# Editing a minibinder against a Stappia YHS domain-containing protein

The surface this binder covers has two neighboring parts. One is a helix exposing isoleucine, phenylalanine and leucine; the other mixes an aspartate with aromatic and polar loop residues. Both belong to a YHS domain-containing protein from unclassified Stappia.

Target sequence: MAVIAATLATSDARAQDFATDTMSGYALGGHDPVAYFIVRRPREGLPRHEVRWGGTIWVFVNEGNQAAFEADPEIYAPHLAGCDPVALADGFVTAGNPRVFALYETRLLLFHSEINRFLFLADPKSQITAAEENAERQGCGGR

Starting binder: MSRLTELILEAIAEYAEYQKLASKKEHTPEEIEEVIKKGIKVLRLFTQIDEEEERLGLDSSEFLKQFEKDFFQEFKEFLRENGASYLLGER

Structure prediction before any mutation:
Amino acid sequence: MAVIAATLATSDARAQDFATDTMSGYALGGHDPVAYFIVRRPREGLPRHEVRWGGTIWVFVNEGNQAAFEADPEIYAPHLAGCDPVALADGFVTAGNPRVFALYETRLLLFHSEINRFLFLADPKSQITAAEENAERQGCGGR
Amino acid sequence: MSRLTELILEAIAEYAEYQKLASKKEHTPEEIEEVIKKGIKVLRLFTQIDEEEERLGLDSSEFLKQFEKDFFQEFKEFLRENGASYLLGER
């Protein structure tokens, strides 16, 4: 029996596909999505620890992080499919930089720039609300 | 005049106003708030410049890269010196 609660996907939407970085071939440019929560730093994963999920390939620093992601990938996958929420609040779909992040309300957010992260943290509730209202089913760069 | 040029000129003008406000040796709490507001306005213009450059498929000039870097560092120093470092996410 699946222990996952009912999906949060709407009745008219599928699971969001995440962007693949063309240079690395991985989500997040090959950064481990779990590591942000454990060590609070961006960490590059290893090809031997990979999971296919959300239309892309994810890599992890170790088997433990891989297992954590496999158990519940939606906890660790970046919110807004990794789009910069400040840009999204402005109506622009801009990919976040895996090295510029924040953990906000238990979710990973990525930002295009340090300036955008600052602007977000200065008024996070307003920014996230506007970003979510402007969010599209498409991933970053998909429009 | 292009939107990108207008944004750049506005950022330069807003930075000049920021410098006037921030250059005092002492600030009241109200003056600190005014400087912070102006600094955030400059940063918002940098974000809009970045967005417009991306829309046009342009890289930032060396001038803009240096301007954004220098101002952000200057503004962070102001925040630290005036009891507003919580805005930087520093513990």

All complexes here are models, and all outcomes are predictions drawn from them.

Initially, the binder's second, third and fourth helices gather around target I115, F118 and L119, while the second also reaches target D90, F92 and T94. Each candidate edits the incumbent, the best design so far. Residues belong to the binder unless marked as the target's.

## L43→T, F46→M, E54→D

What follows from changing three contacts together? Predicted binding is far weaker. The binder sits differently: T43 meets target E114 and I115 but leaves F118 and L119, M46 moves from target I115 to F118, and the shorter D54 loses the hydrogen bond to target T94.

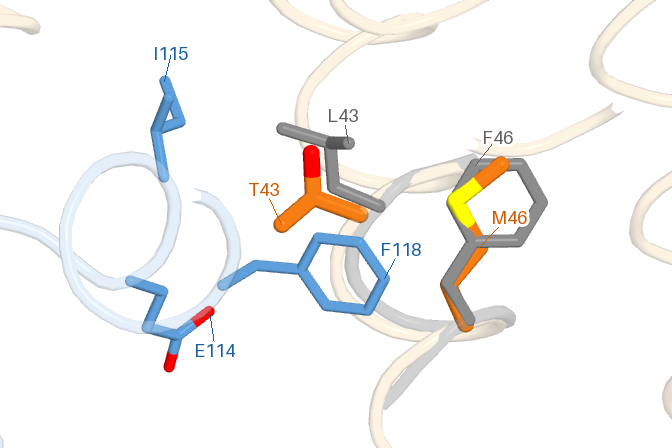
L43→T and F46→M near target E114, I115 and F118, with the old binder laid onto the new pose, old side chains gray, new ones orange and target residues blue. Here and below, any dashes link polar atoms that lie close in one sampled model; some don't hold up in repeat predictions, and the text doesn't count them.

## H27→F, E51→Y, R55→K

How does the second helix fare with tyrosine and lysine, alongside a loop phenylalanine? Predicted affinity rises, and this candidate becomes the incumbent. E51 held a negative charge near target D90. Y51 instead lies against target A87, D90 and F92, hydrogen bonding to D90, N116 and the A87 backbone. K55 gains contact with target F92, Q48 bonds to target D90, and F27 stays off the interface. Relieving repulsion plausibly helps, though no edit is isolated.

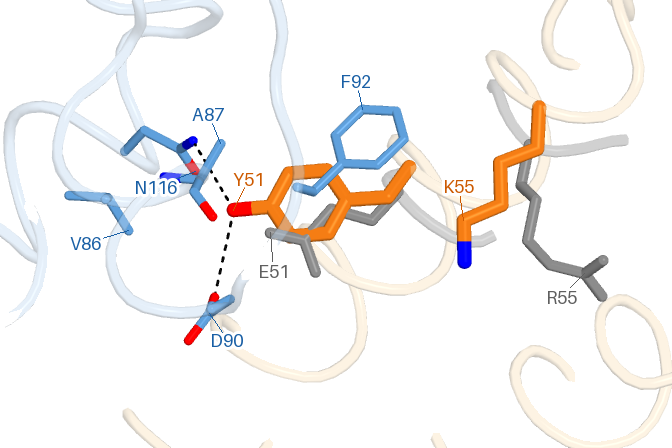
E51→Y and R55→K beside target A87, D90, F92 and N116.

## Q48→E, Y51→E

Do two glutamates suit this area? The predicted loss is large. E48 drops the hydrogen bond to target D90, while E51 gives up the tyrosine's bonds and again brings like charges together.

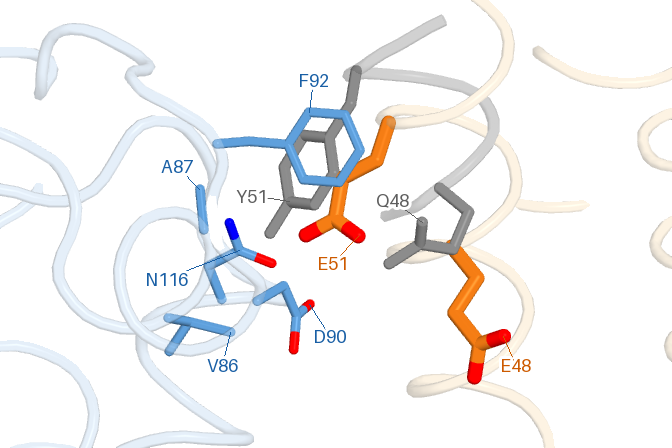
Q48→E and Y51→E near target D90, F92 and N116.

## F75→I, L88→K

What if two neighbors of target F118 change? The candidate ranks lower. I75 only grazes the ring that F75 rested on, and K88 loses the leucine's contact with it. The binder shifts and Y51 loses two hydrogen bonds, suggesting that this nonpolar cluster helps position the whole interface.

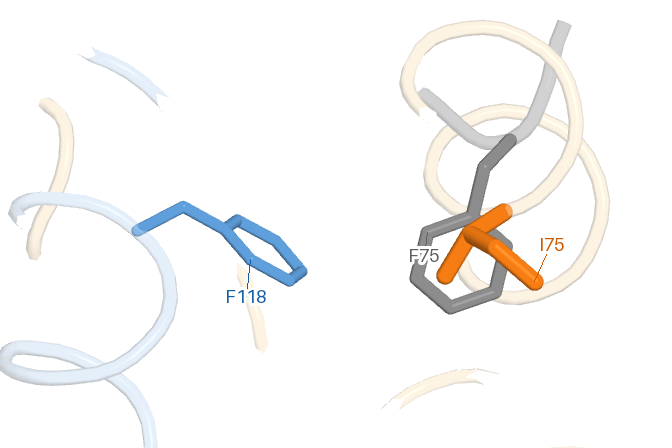
F75→I beside target F118.

## R44→K, E54→I

What comes of swapping one base for another and an acid for isoleucine? The pair is predicted to be beneficial and joins the incumbent. K44 keeps contact with target L119 but loses the salt bridge to target D90. I54 trades a hydrogen bond to target T94 for contact with H112, while still touching F92. Nonpolar packing between those rings may outweigh the lost polar bonds.

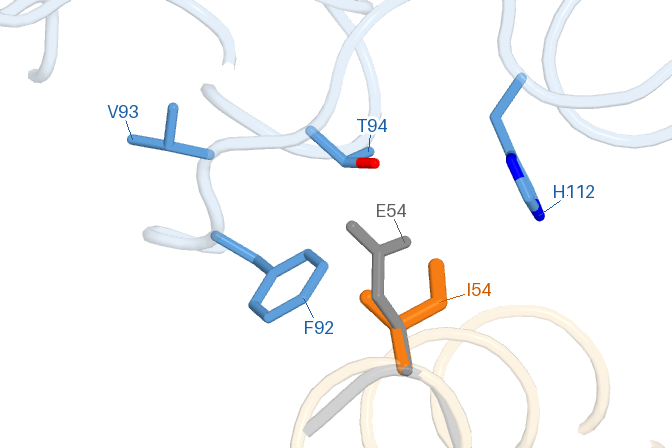
E54→I among target F92, T94 and H112.

## L43→A, Y86→E, E90→N

How does trimming L43 work alongside two peripheral edits? Predicted affinity falls. Of the leucine's partners, target I115, F118 and L119, alanine keeps only L119. Binder positions 86 and 90 make no lasting contact before or after, so lost packing is the likelier cause.

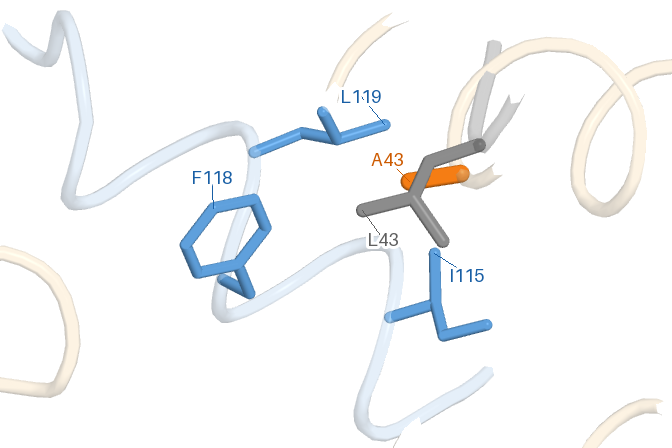
L43→A facing target I115, F118 and L119.

## T47→A, Y51→Q, F72→V

Can three smaller side chains do the job? The candidate ranks far lower. Q51 retains target F92 and bonds to T94, but abandons A87, D90 and N116. V72 keeps target F118 while losing E114 and I115. Position 47 makes only glancing contact either way.

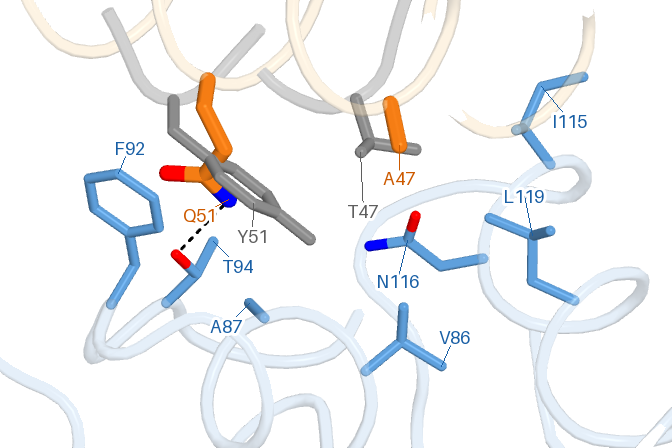
Y51→Q and T47→A near target A87, F92, T94 and N116.

## Y51→D, I54→T

What about short polar residues beside target F92? They are predicted to be strongly deleterious. D51 replaces the tyrosine's hydrogen bonds with a negative charge near target D90, and T54 loses the isoleucine's hold on target F92 and H112.

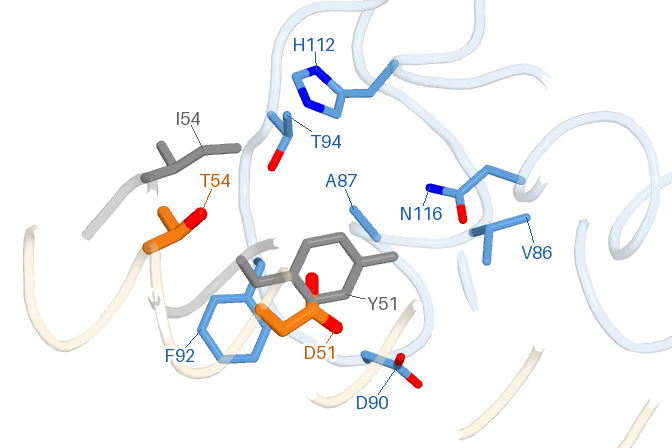
Y51→D and I54→T near target D90, F92 and H112.

## L43→A, F72→L

What happens when two nonpolar residues shrink? Predicted binding is weaker. A43 still reaches all three of the leucine's partners, though with less surface to offer. L72 keeps target I115 but loses E114 and F118.

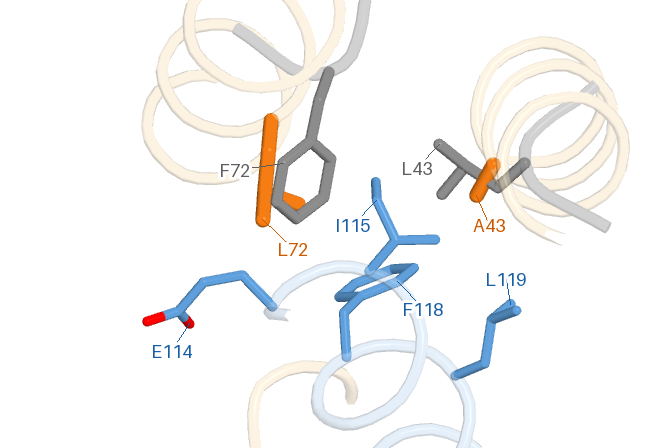
L43→A and F72→L beside target E114, I115, F118 and L119.

## A13→S, F72→L

And if F72→L comes with a first-helix edit instead? The pair is predicted to be neutral, and the incumbent stays. Here L72 preserves contact with target E114, I115 and F118, while position 13 remains off the interface. This points to L43→A as the main cost in the previous candidate.

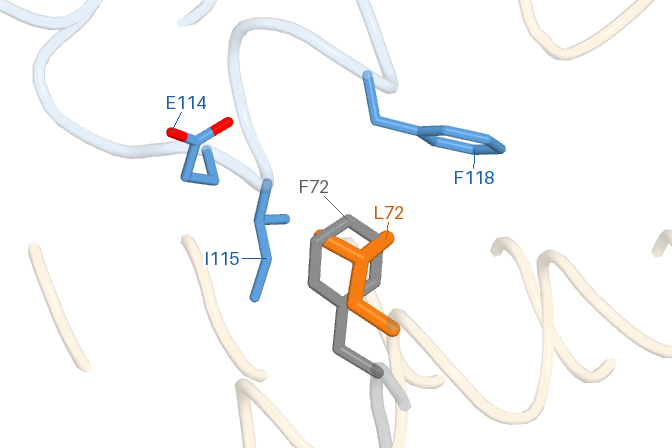
F72→L against target E114, I115 and F118.

## T47→S, Y86→E

Does removing a methyl group and adding an outlying acid matter? Predicted affinity is about unchanged, so neither edit is kept. S47 hydrogen bonds to target N116, which T47 only brushed, and E86 makes no lasting contact. An extra hydrogen bond need not improve a design.

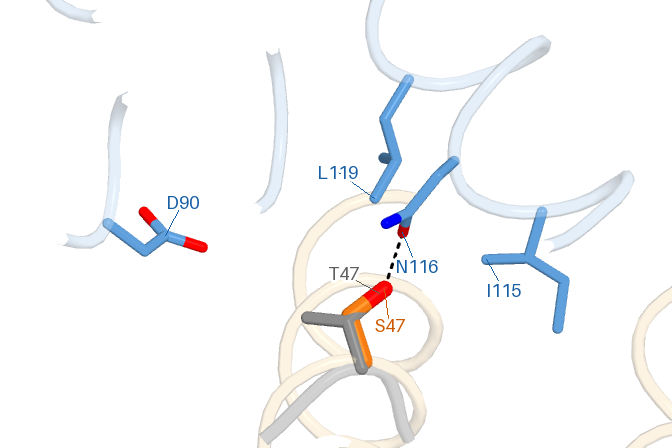
T47→S near target D90, I115, N116 and L119.

## L43→Y, F72→H

How do polar rings fare against the target helix? The result is a predicted loss. Y43 keeps the leucine's partners, but H72 leaves target I115 and F118 and scarcely reaches E114. Histidine may be too polar here, though the tyrosine's bulk could also contribute.

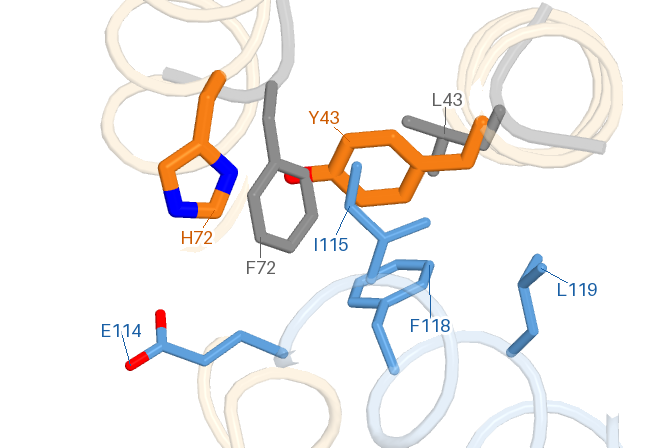
L43→Y and F72→H beside target E114, I115, F118 and L119.

## L43→R, Y51→F, I54→R

What do two arginines and a phenylalanine bring? Predicted affinity falls sharply. The binder has no reliable placement, so its contacts cannot explain the result. Chemically, charges replace two nonpolar contact residues, and position 51 loses its hydroxyl.

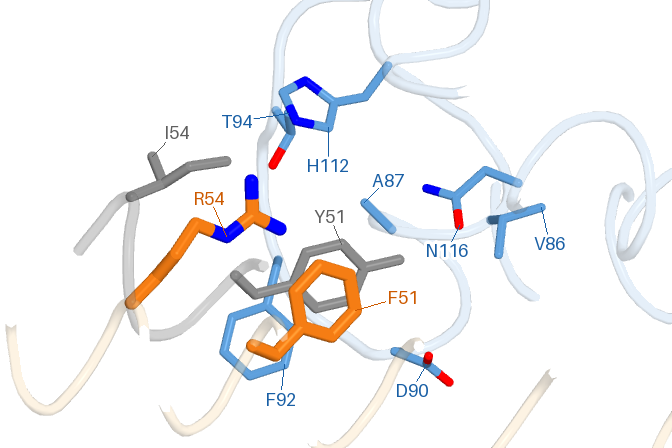
Y51→F and I54→R near target D90, F92, H112 and N116.

## I40→L, L43→A, Q48→N

Can bulk be rearranged along the second helix? This candidate ranks far lower. L40 reaches target F118 and A122, whereas I40 only skimmed L119. However, A43 loses target I115, and the shorter N48 loses the hydrogen bond to target D90, even as K44 forms a salt bridge there.

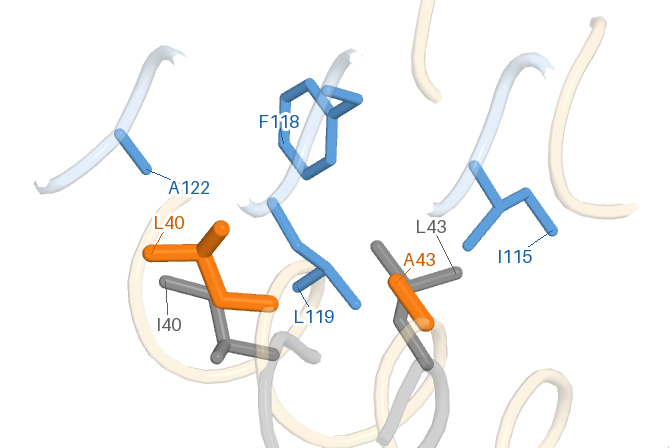
L43→A and I40→L near target I115, F118, L119 and A122.

## K44→S, Y51→R, E90→N

What if the positive charge moves from position 44 to 51, with an acid removed from a binder loop? Predicted binding is much weaker. R51 forms a salt bridge with target D90 but loses the tyrosine's bonds to target A87 and N116. S44 hardly reaches target L119, Q48 loses its bond, and binder N90 stays clear. Charge pairing apparently cannot cover these losses.

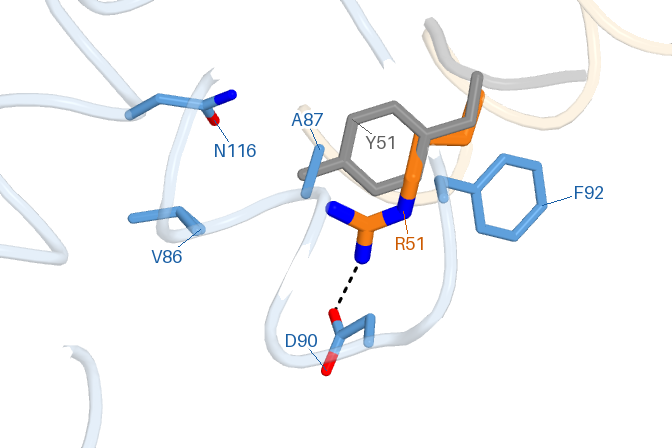
Y51→R beside target A87, D90, F92 and N116.

## L43→N, T47→S

Will small polar residues serve opposite target I115 and L119? There is a large predicted loss. The model cannot place the binder with confidence, leaving the new contacts unknown. Since T47→S appeared in a neutral candidate, suspicion falls on the amide replacing leucine.

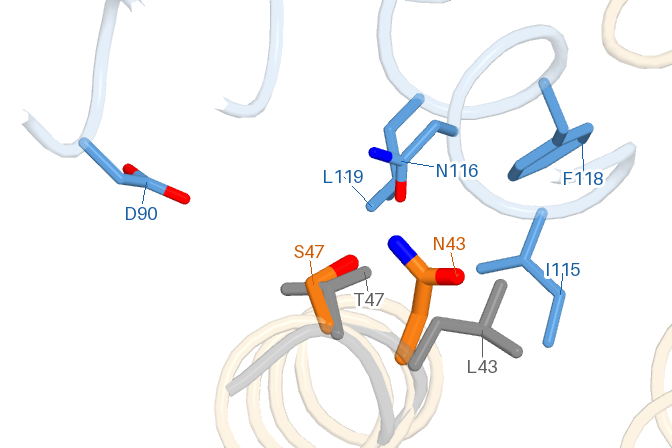
L43→N and T47→S near target I115, N116, F118 and L119, with the variant laid onto the earlier design's pose.

## T47→K, Y51→V, K55→L

How does lysine at 47 work with nonpolar residues at 51 and 55? The set is predicted to be deleterious. K47 gains a salt bridge to target D90 and contact with L119. Yet V51 retains only target F92, L55 loses that ring, and Q48 no longer bonds to target D90.

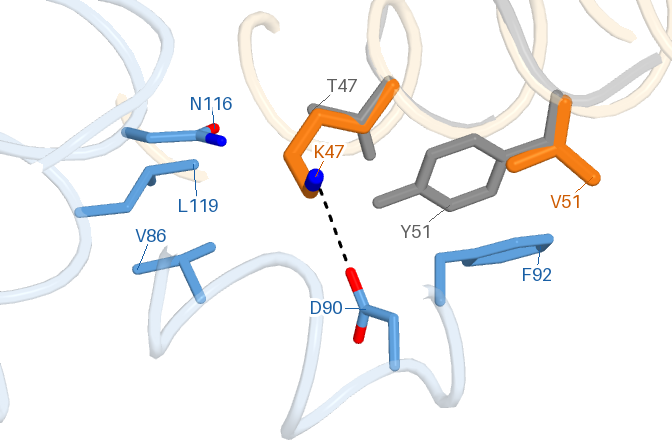
Y51→V and T47→K near target D90, F92, N116 and L119, with the old binder laid onto the new pose.

## L43→I, F75→L

What about two conservative nonpolar swaps? Predicted affinity drops steeply. I43 keeps target L119 but loses I115 and F118, although L75 still touches F118. F46 leaves target I115, and Q48 and Y51 each lose a hydrogen bond. Shape seems to matter as well as hydrophobicity.

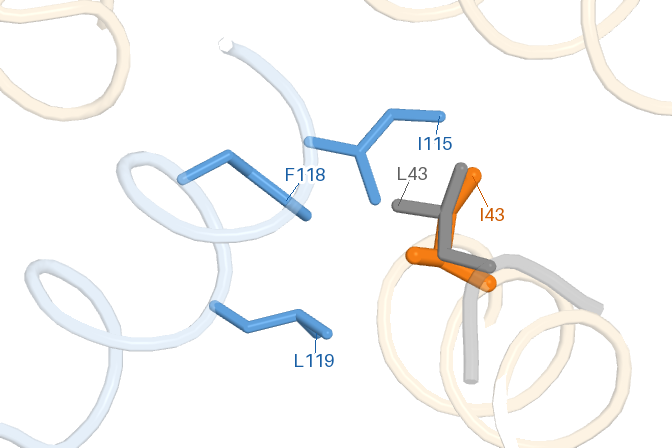
L43→I facing target I115, F118 and L119.

## What this target wants

The best design carries H27→F, R44→K, E51→Y, E54→I and R55→K. It ranks above the start, with a confidently modeled interface.

Final binder: MSRLTELILEAIAEYAEYQKLASKKEFTPEEIEEVIKKGIKVLKLFTQIDYEEIKLGLDSSEFLKQFEKDFFQEFKEFLRENGASYLLGER

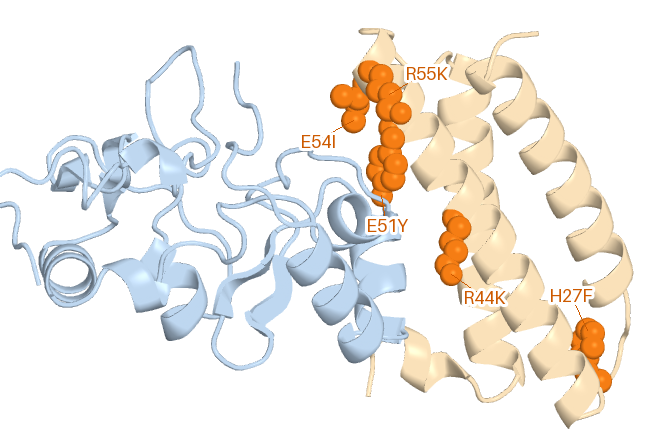
The final complex, with the target pale blue, the binder pale orange and side chains that differ from the start as orange spheres.

The predictions favor close nonpolar packing over target I115, F118 and L119. L43 spans all three, and every candidate replacing it ranks lower, though always with other edits. F46 covers target I115, while F75, L79, L87 and L88 surround target F118. Position 72 suits phenylalanine and can tolerate leucine.

Around target D90 and F92, the predictions favor Y51 for combining ring packing with hydrogen bonds, Q48 for reaching D90, and nonpolar I54 between target F92 and H112. K44 and K55 add contacts with target L119 and F92, respectively.

They disfavor acids near target D90, smaller or polar substitutes for L43, short polar residues at 54, and giving up Y51 for a salt bridge.